# Mutating a minibinder against Moesin/ezrin/radixin homolog 1

Target, Moesin/ezrin/radixin homolog 1 from Pterygota (possibly a single domain): MGGRNIRNHWLDPAKTVLKQVKEMDPILFSFRVKFYPPDPFRLKEEITRYQVYLQLKRDLLHGRLYCTHNEASLLGAYIIQSELGDYDPEEHTEGYISEHKLLLKQTPKIEEKIAEIHQMQLKGQTPSAMETAFLKKAYTLDTYGVDPHPVKDHRGNQLYLGINHCGILTFQGSRKTHHFRWNEVQKINYEGKMFIIHLTFNEVSGIIFTHN

Starting minibinder, 69 residues: SLAELFYRIQKEADKFLKKKGVEGVDDALVIVVLKKNGELFAIVNFPSGRKIKIKVKVKNGKIDMIIIQ

The two are predicted to dock like this:
Amino acid sequence: MGGRNIRNHWLDPAKTVLKQVKEMDPILFSFRVKFYPPDPFRLKEEITRYQVYLQLKRDLLHGRLYCTHNEASLLGAYIIQSELGDYDPEEHTEGYISEHKLLLKQTPKIEEKIAEIHQMQLKGQTPSAMETAFLKKAYTLDTYGVDPHPVKDHRGNQLYLGINHCGILTFQGSRKTHHFRWNEVQKINYEGKMFIIHLTFNEVSGIIFTHN
Amino acid sequence: SLAELFYRIQKEADKFLKKKGVEGVDDALVIVVLKKNGELFAIVNFPSGRKIKIKVKVKNGKIDMIIIQ
């Protein structure tokens, strides 16, 4: 009957809460936990790192990897160097960045900054080096591994909930507002439009958010 | 339901503290607690680390609040 999994409460509570999230309303079920390793640089195989890179690149394009204007420009430039190689004025004519969809909101100002970084900073960098630099930068972002889901707090503020290996996070814009670690979360309920996070106290307690 | 009561208590705690002149309420986390003996509380955690504990009494749909900490 007893096994090692029974004595490892840290791992079991996280799996239990994730299972509860999967059993909730279909809208919340689109809130999928994707594979994002806690430290992508512990991955031994280049192929595995490449798959994480591809996932994060898609997240950047679709606006799920939220970052500052400068961070987005840098990440975009890493993609450009990886895919185009060194800047070549004979091949890369005026406006060449606009031929590549890199970001959800890709303004001419951002494209100019991407081109500047590509031309001035990245000469000689290999695709593998750029993918590694991309992963290193992306790993430091608060939204790494998070697939945000829109909610409102009790004040009507628009927030986003994210679930990752560390717990449940809330964001307002790009700013992380709260982090409920898995050892603090007793269970998660959905009631009508209310999303309820029950905390691990000796009594019934909770924080309520409303869905859209 | 219990969730609807908790949600209402979160809103009422905001109004109560603002009427008391407490600053920074919009930035605080409001946790509702129902003890085993039936007592209700709102724990208001501010970014500064300040905490305010509010005892909540509900009777006939009315919510009364008293700061106790």

The site consists mostly of target strands. The binder's first strand pairs with the backbone of target Val204 and Gly206, while its first helix rests Phe6 and Tyr7 against target Ile208 and its neighbours. Binder Asp14 and Asp26 form salt bridges with Arg155 in a target loop. Throughout, residues numbered above 150 belong to the target and the rest to the binder.

Every structure and outcome here is computed, and none is measured.

## Trial 1: V32T/V33I/K36R

How do these first-strand mutations compare with the start?

Result: The variant underperforms in silico, so the start is kept. Binder Val32 originally pairs with target Gly206, and Val33 lies against Glu203 and Ser205. The variant cannot be placed reliably, leaving the cause unclear.

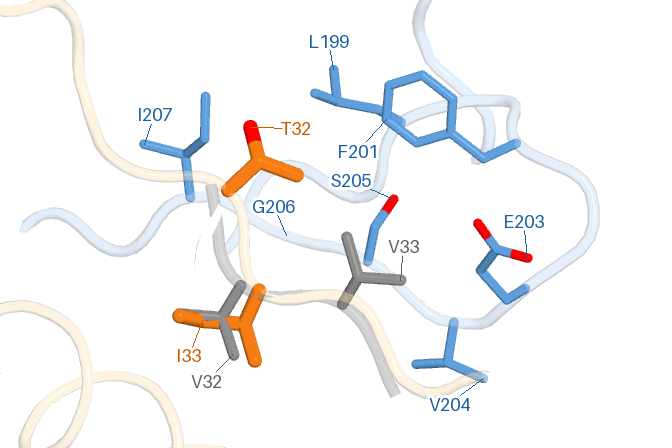
V33I and V32T overlaid on the earlier pose near target Glu203, Ser205 and Gly206, with old side chains gray, new ones orange and target residues blue. In every panel, a dashed line is a polar contact in that particular model; the description keeps to bonds found in a majority of the models.

## Trial 2: Y7S/D26Y/V30L

What happens when three residues facing target His154 and Arg155 change?

Result: Predicted affinity is far lower, and no dependable complex emerges. Plausibly, serine cannot cover Tyr7's patch of His154, Met194, Ile208 and Thr210, and tyrosine cannot replace Asp26's charge beside Arg155.

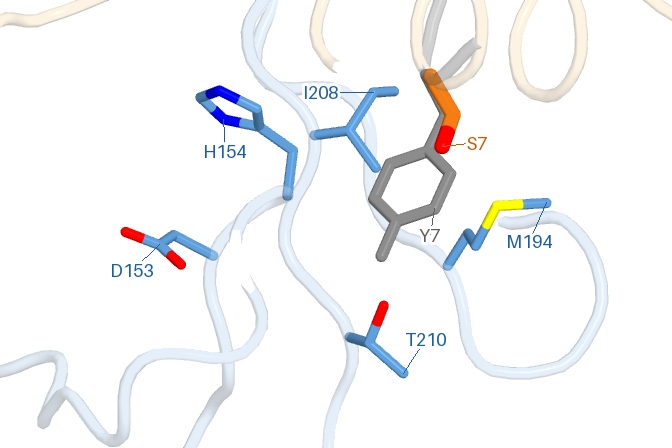
Y7S beside target His154, Met194, Ile208 and Thr210.

## Trial 3: V32A/V33S/L34K

How does a less hydrophobic first strand fare?

Result: It outperforms the start in silico and becomes the best design so far. Backbone pairing persists, and Ser33 adds a hydrogen bond to target Glu203, although Gln10 loses its bond to His154. A hydroxyl may suit this polar spot better than valine, but its effect is not isolated.

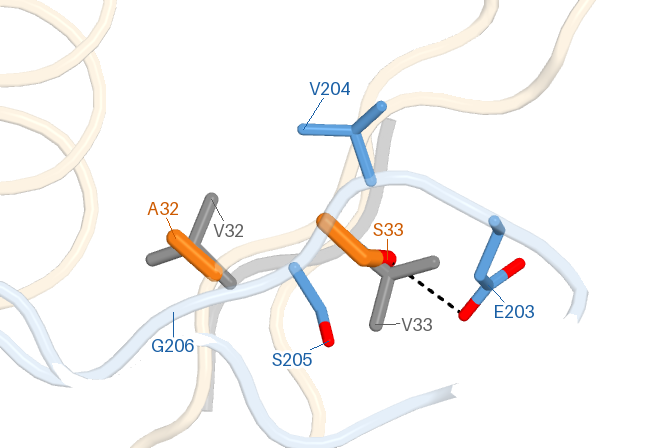
V33S and V32A along target Glu203 to Gly206.

## Trial 4: A3H/F6I/I31T

What if position 3 grows, position 6 shrinks and position 31 turns polar?

Result: Predicted affinity is much lower. His3 gains a hydrogen bond to target Glu191, but Ile6 keeps only Ile208 of Phe6's partners, and Thr31 loses Leu199. The lost packing probably outweighs the new bond.

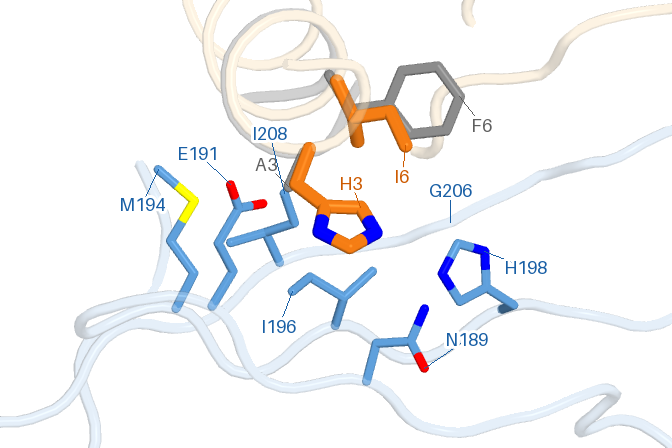
A3H and F6I near target Glu191, Ile196 and Ile208.

## Trial 5: F6Y/A32N/R50K

What do polar groups do beside the target's strand edge?

Result: The variant underperforms in silico. Tyr6 and Asn32 hydrogen-bond to the backbone of Val204 and Gly206 respectively, but Ile31 loses its packing with Ile207, and Ser33 with Ser205. Position 50 stays off the interface. The larger side chains may disturb the strand's fit.

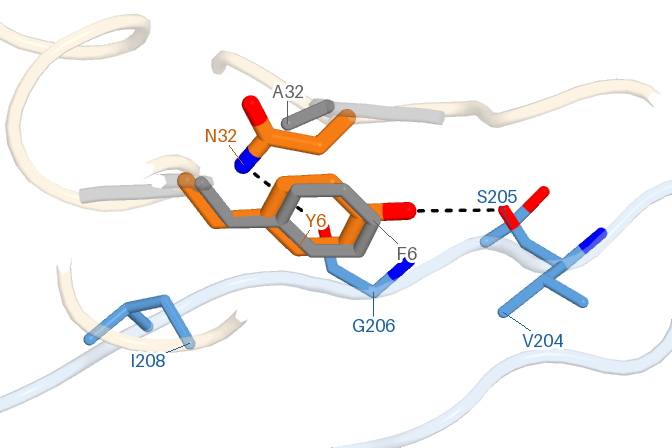
F6Y and A32N beside target Val204 and Gly206.

## Trial 6: S1W/A3V/A32P

How do a bulkier N-terminus and a strand proline behave?

Result: Predicted affinity drops sharply. Val3 reaches more of the target, but Trp1 loses serine's hydrogen bond to Glu191. The Asp26–Arg155 salt bridge and Ile31–Ile207 contact also disappear. Pro32 keeps a backbone bond to Gly206, though proline, lacking an amide hydrogen, generally suits strands poorly.

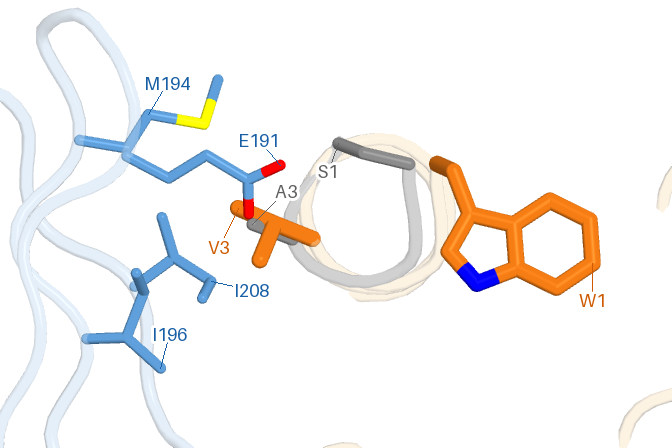
A3V and S1W near target Glu191, Met194 and Ile196.

## Trial 7: Q10M/K19R/V25D

What follows from a nonpolar position 10 and a more acidic loop?

Result: Predicted affinity is higher, and all three mutations carry forward. Met10 trades glutamine's bond to the Ile208 backbone for added packing against Ile207, plausibly suiting these hydrophobic neighbours. Asp25 only grazes Arg155, and Asp26 loses its salt bridge there, but Asp27 gains one with Arg175. Arg19 makes no lasting contact. The contributions cannot be separated.

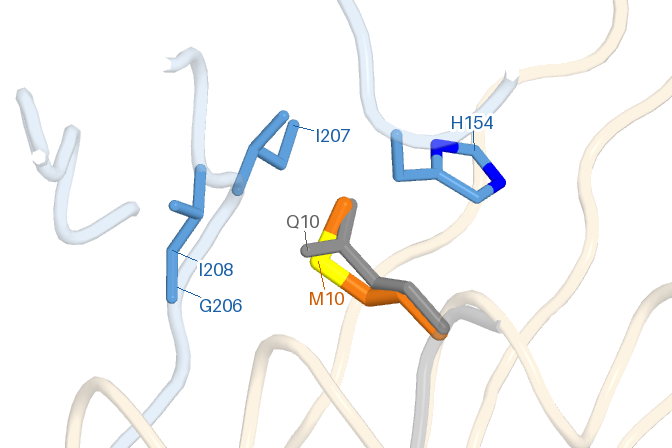
Q10M among target His154, Ile207 and Ile208.

## Trial 8: E4K/N37E/I43Y

Do positions with little or no target contact matter?

Result: This variant outperforms in silico, becoming the best design so far. Unlike isoleucine, Tyr43 reaches from the second strand to lie against target Phe201 and hydrogen-bond with Glu203. Lys4 only brushes the target and Glu37 has no steady contact, so tyrosine is a likely but unproven explanation.

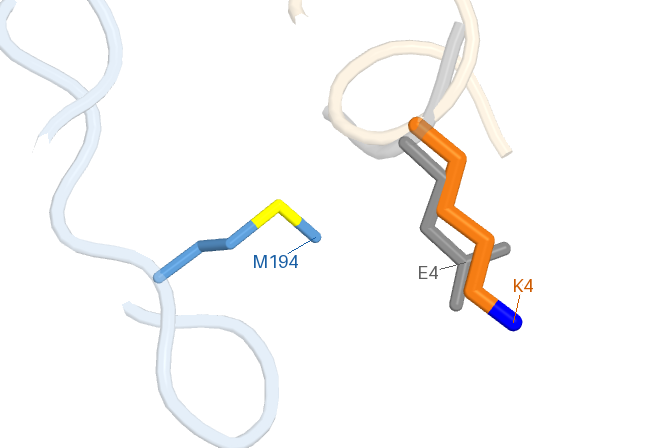
E4K beside target Met194.

## Trial 9: Y7F/D26G/K34R

What if Tyr7 loses its hydroxyl, Asp26 loses its side chain and position 34 stays basic?

Result: The variant underperforms heavily in silico, with no trustworthy placement. Asp26 and Lys34 previously bond through their backbones, to Arg155 and Val204. Glycine may loosen the loop, or Tyr7's hydroxyl may matter, but the contacts do not settle it.

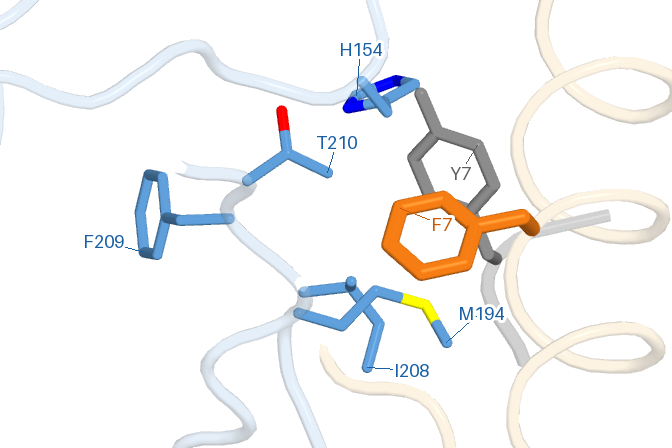
Y7F overlaid on the earlier pose near target His154, Met194 and Thr210.

## Trial 10: K4T/M10L/D26Q

Can leucine replace methionine while two charges are removed?

Result: Predicted affinity is far lower, and the binding geometry is uncertain. Branched leucine may fit among His154, Ile207 and Ile208 less readily than flexible methionine. Gln26 could also disturb the loop beside Arg155.

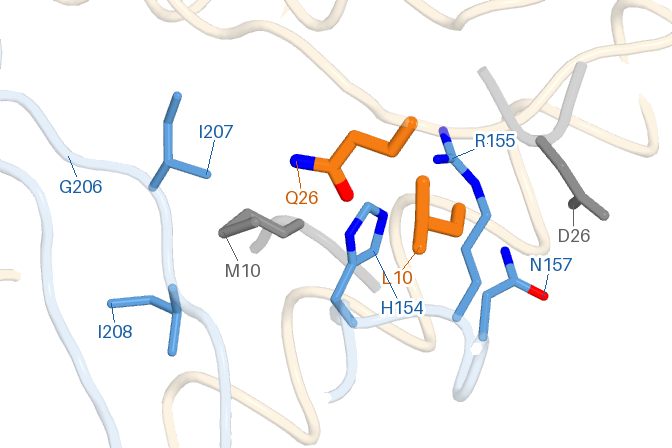
M10L and D26Q overlaid on the earlier pose near target His154, Arg155 and Ile207.

## Trial 11: K11R/D14N/L29V

Are these chemically similar residues interchangeable here?

Result: Together they underperform badly in silico, giving no reliable complex. Neutral asparagine cannot keep Asp14's salt bridge to Arg155, and valine may be too short for Leu29's patch of His178, Phe180 and Ile207. Replacing Lys11 beside His154 may also contribute.

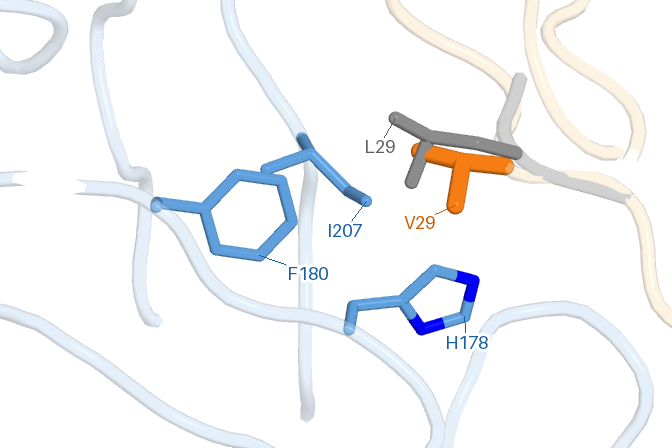
L29V beside target His178, Phe180 and Ile207.

## Trial 12: A3K/D27S/A32M

What happens when two alanines grow and a loop charge goes?

Result: Predicted affinity falls steeply, and the binder finds no convincing position. Serine forfeits Asp27's salt bridge to Arg175. Long side chains may also crowd Ala3's spot against Glu191, Met194 and Ile196, or the strand pairing at Gly206.

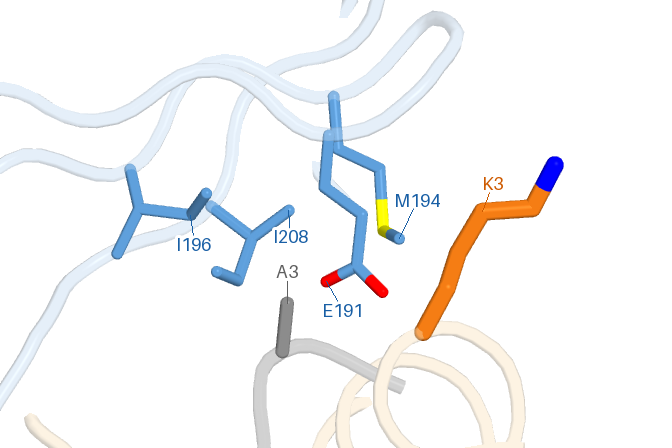
A3K overlaid on the earlier pose near target Glu191, Met194 and Ile196.

## Trial 13: A3K/K4I/F6L

How does remodelling the start of the helix turn out?

Result: It underperforms by a wide margin in silico, with its placement unresolved. Lys3 may again be too large, and leucine may not reproduce Phe6's broad contact with Val204, Ser205, Gly206 and Ile208.

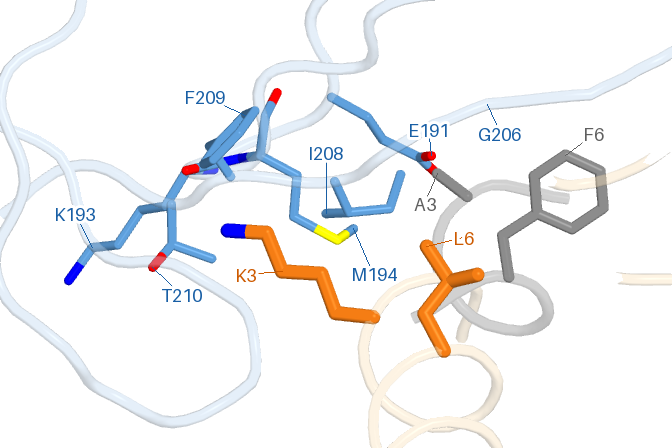
F6L and A3K overlaid on the earlier pose near target Glu191, Gly206 and Ile208.

## Trial 14: Y7N/K11N/L29Y

What if the helix gives up an aromatic ring and the strand gains one?

Result: Predicted affinity is much lower. Asn7 loses His154 and Thr210, and Asn11 scarcely reaches His154. Tyr29 keeps leucine's partners, but Ile31 loses Ile207. Uncovering target His154 is one plausible cost.

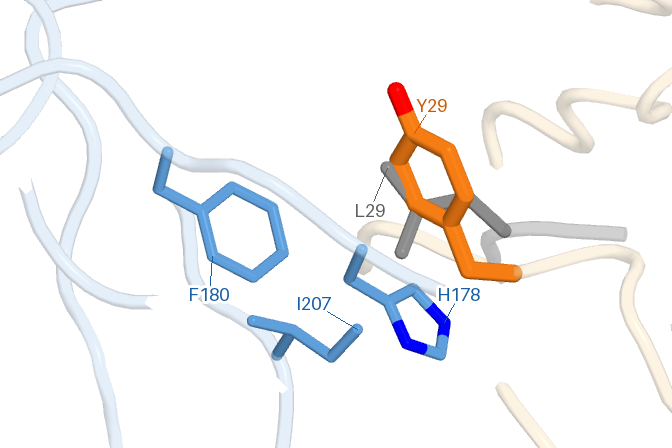
L29Y against target His178, Phe180 and Ile207.

## Trial 15: F6Y/M10Q/D25V

How do two reversions combine with tyrosine at position 6?

Result: The combination underperforms in silico. Tyr6 bonds to the Val204 backbone, Gln10 to His154 and the Ile208 backbone, and Asp26 regains its salt bridge with Arg155. However, Asp27 releases Arg175 and His178, and position 10 loses Ile207. The new polar contacts apparently do not compensate.

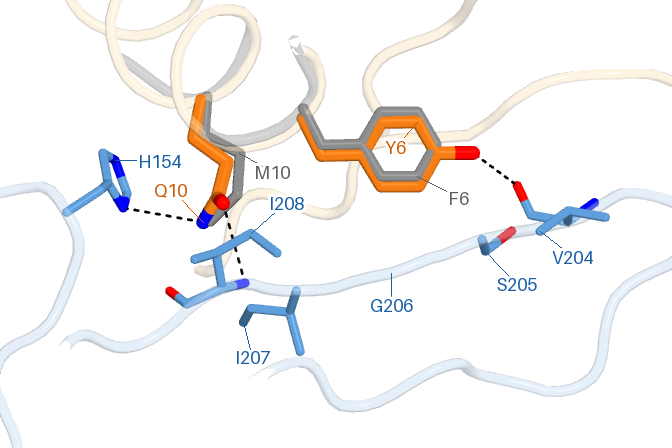
F6Y and M10Q near target His154, Val204 and Ile208.

## Trial 16: D26Y/V30L/S33K

Is there room for larger residues in the loop and first strand?

Result: Predicted affinity is far lower, with no credible arrangement on the target. Lysine could in principle replace Ser33 as Glu203's partner. D26Y and V30L also appear in trial 2, hinting that bulk near Arg155 and His154 fits poorly.

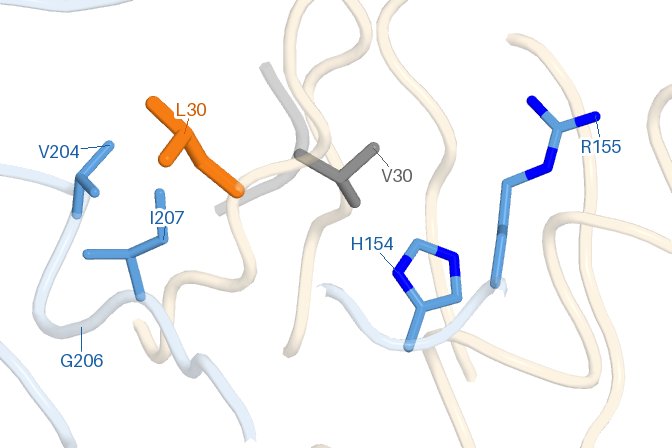
V30L near target His154, Arg155 and Ile207.

## What this target wants

The overall best design comes from trial 8. It carries E4K/Q10M/K19R/V25D/V32A/V33S/L34K/N37E/I43Y, with a confidently modelled interface and far higher predicted affinity than the start.

Final sequence: SLAKLFYRIMKEADKFLKRKGVEGDDDALVIASKKKEGELFAYVNFPSGRKIKIKVKVKNGKIDMIIIQ

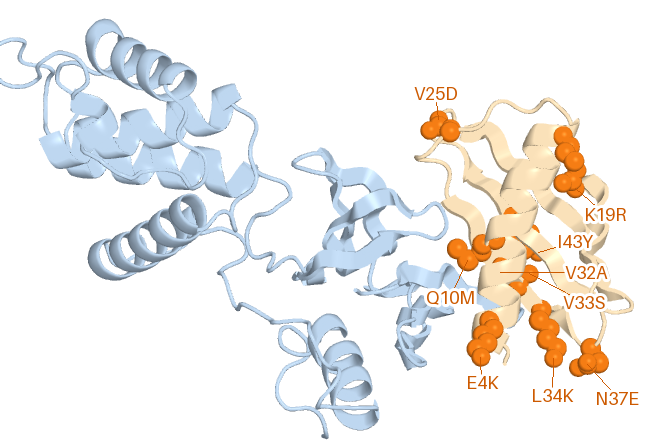
The final complex, with the target pale blue, the binder pale orange and side chains that differ from the start as orange spheres.

The predictions favor a binder strand paired with target Val204 and Gly206, with small Ala32 and small, polar Ser33. Around it they favor broad hydrophobic coverage: aromatic Phe6 and Tyr7 and flexible Met10 over target Ile208, and aliphatic Leu29 and Ile31 over Ile207. At the edges, they favor acidic Asp14 and Asp27 facing Arg155 and Arg175, compact Ser1 and Ala3 near Glu191, and Tyr43 offering a ring to Phe201 and a hydrogen bond to Glu203.

They disfavor shrinking the helix aromatics, enlarging positions 3, 30 or 32, replacing Asp26, and adding hydrogen bonds at the expense of packing. Because every trial changes three residues, these preferences for single positions remain inferences.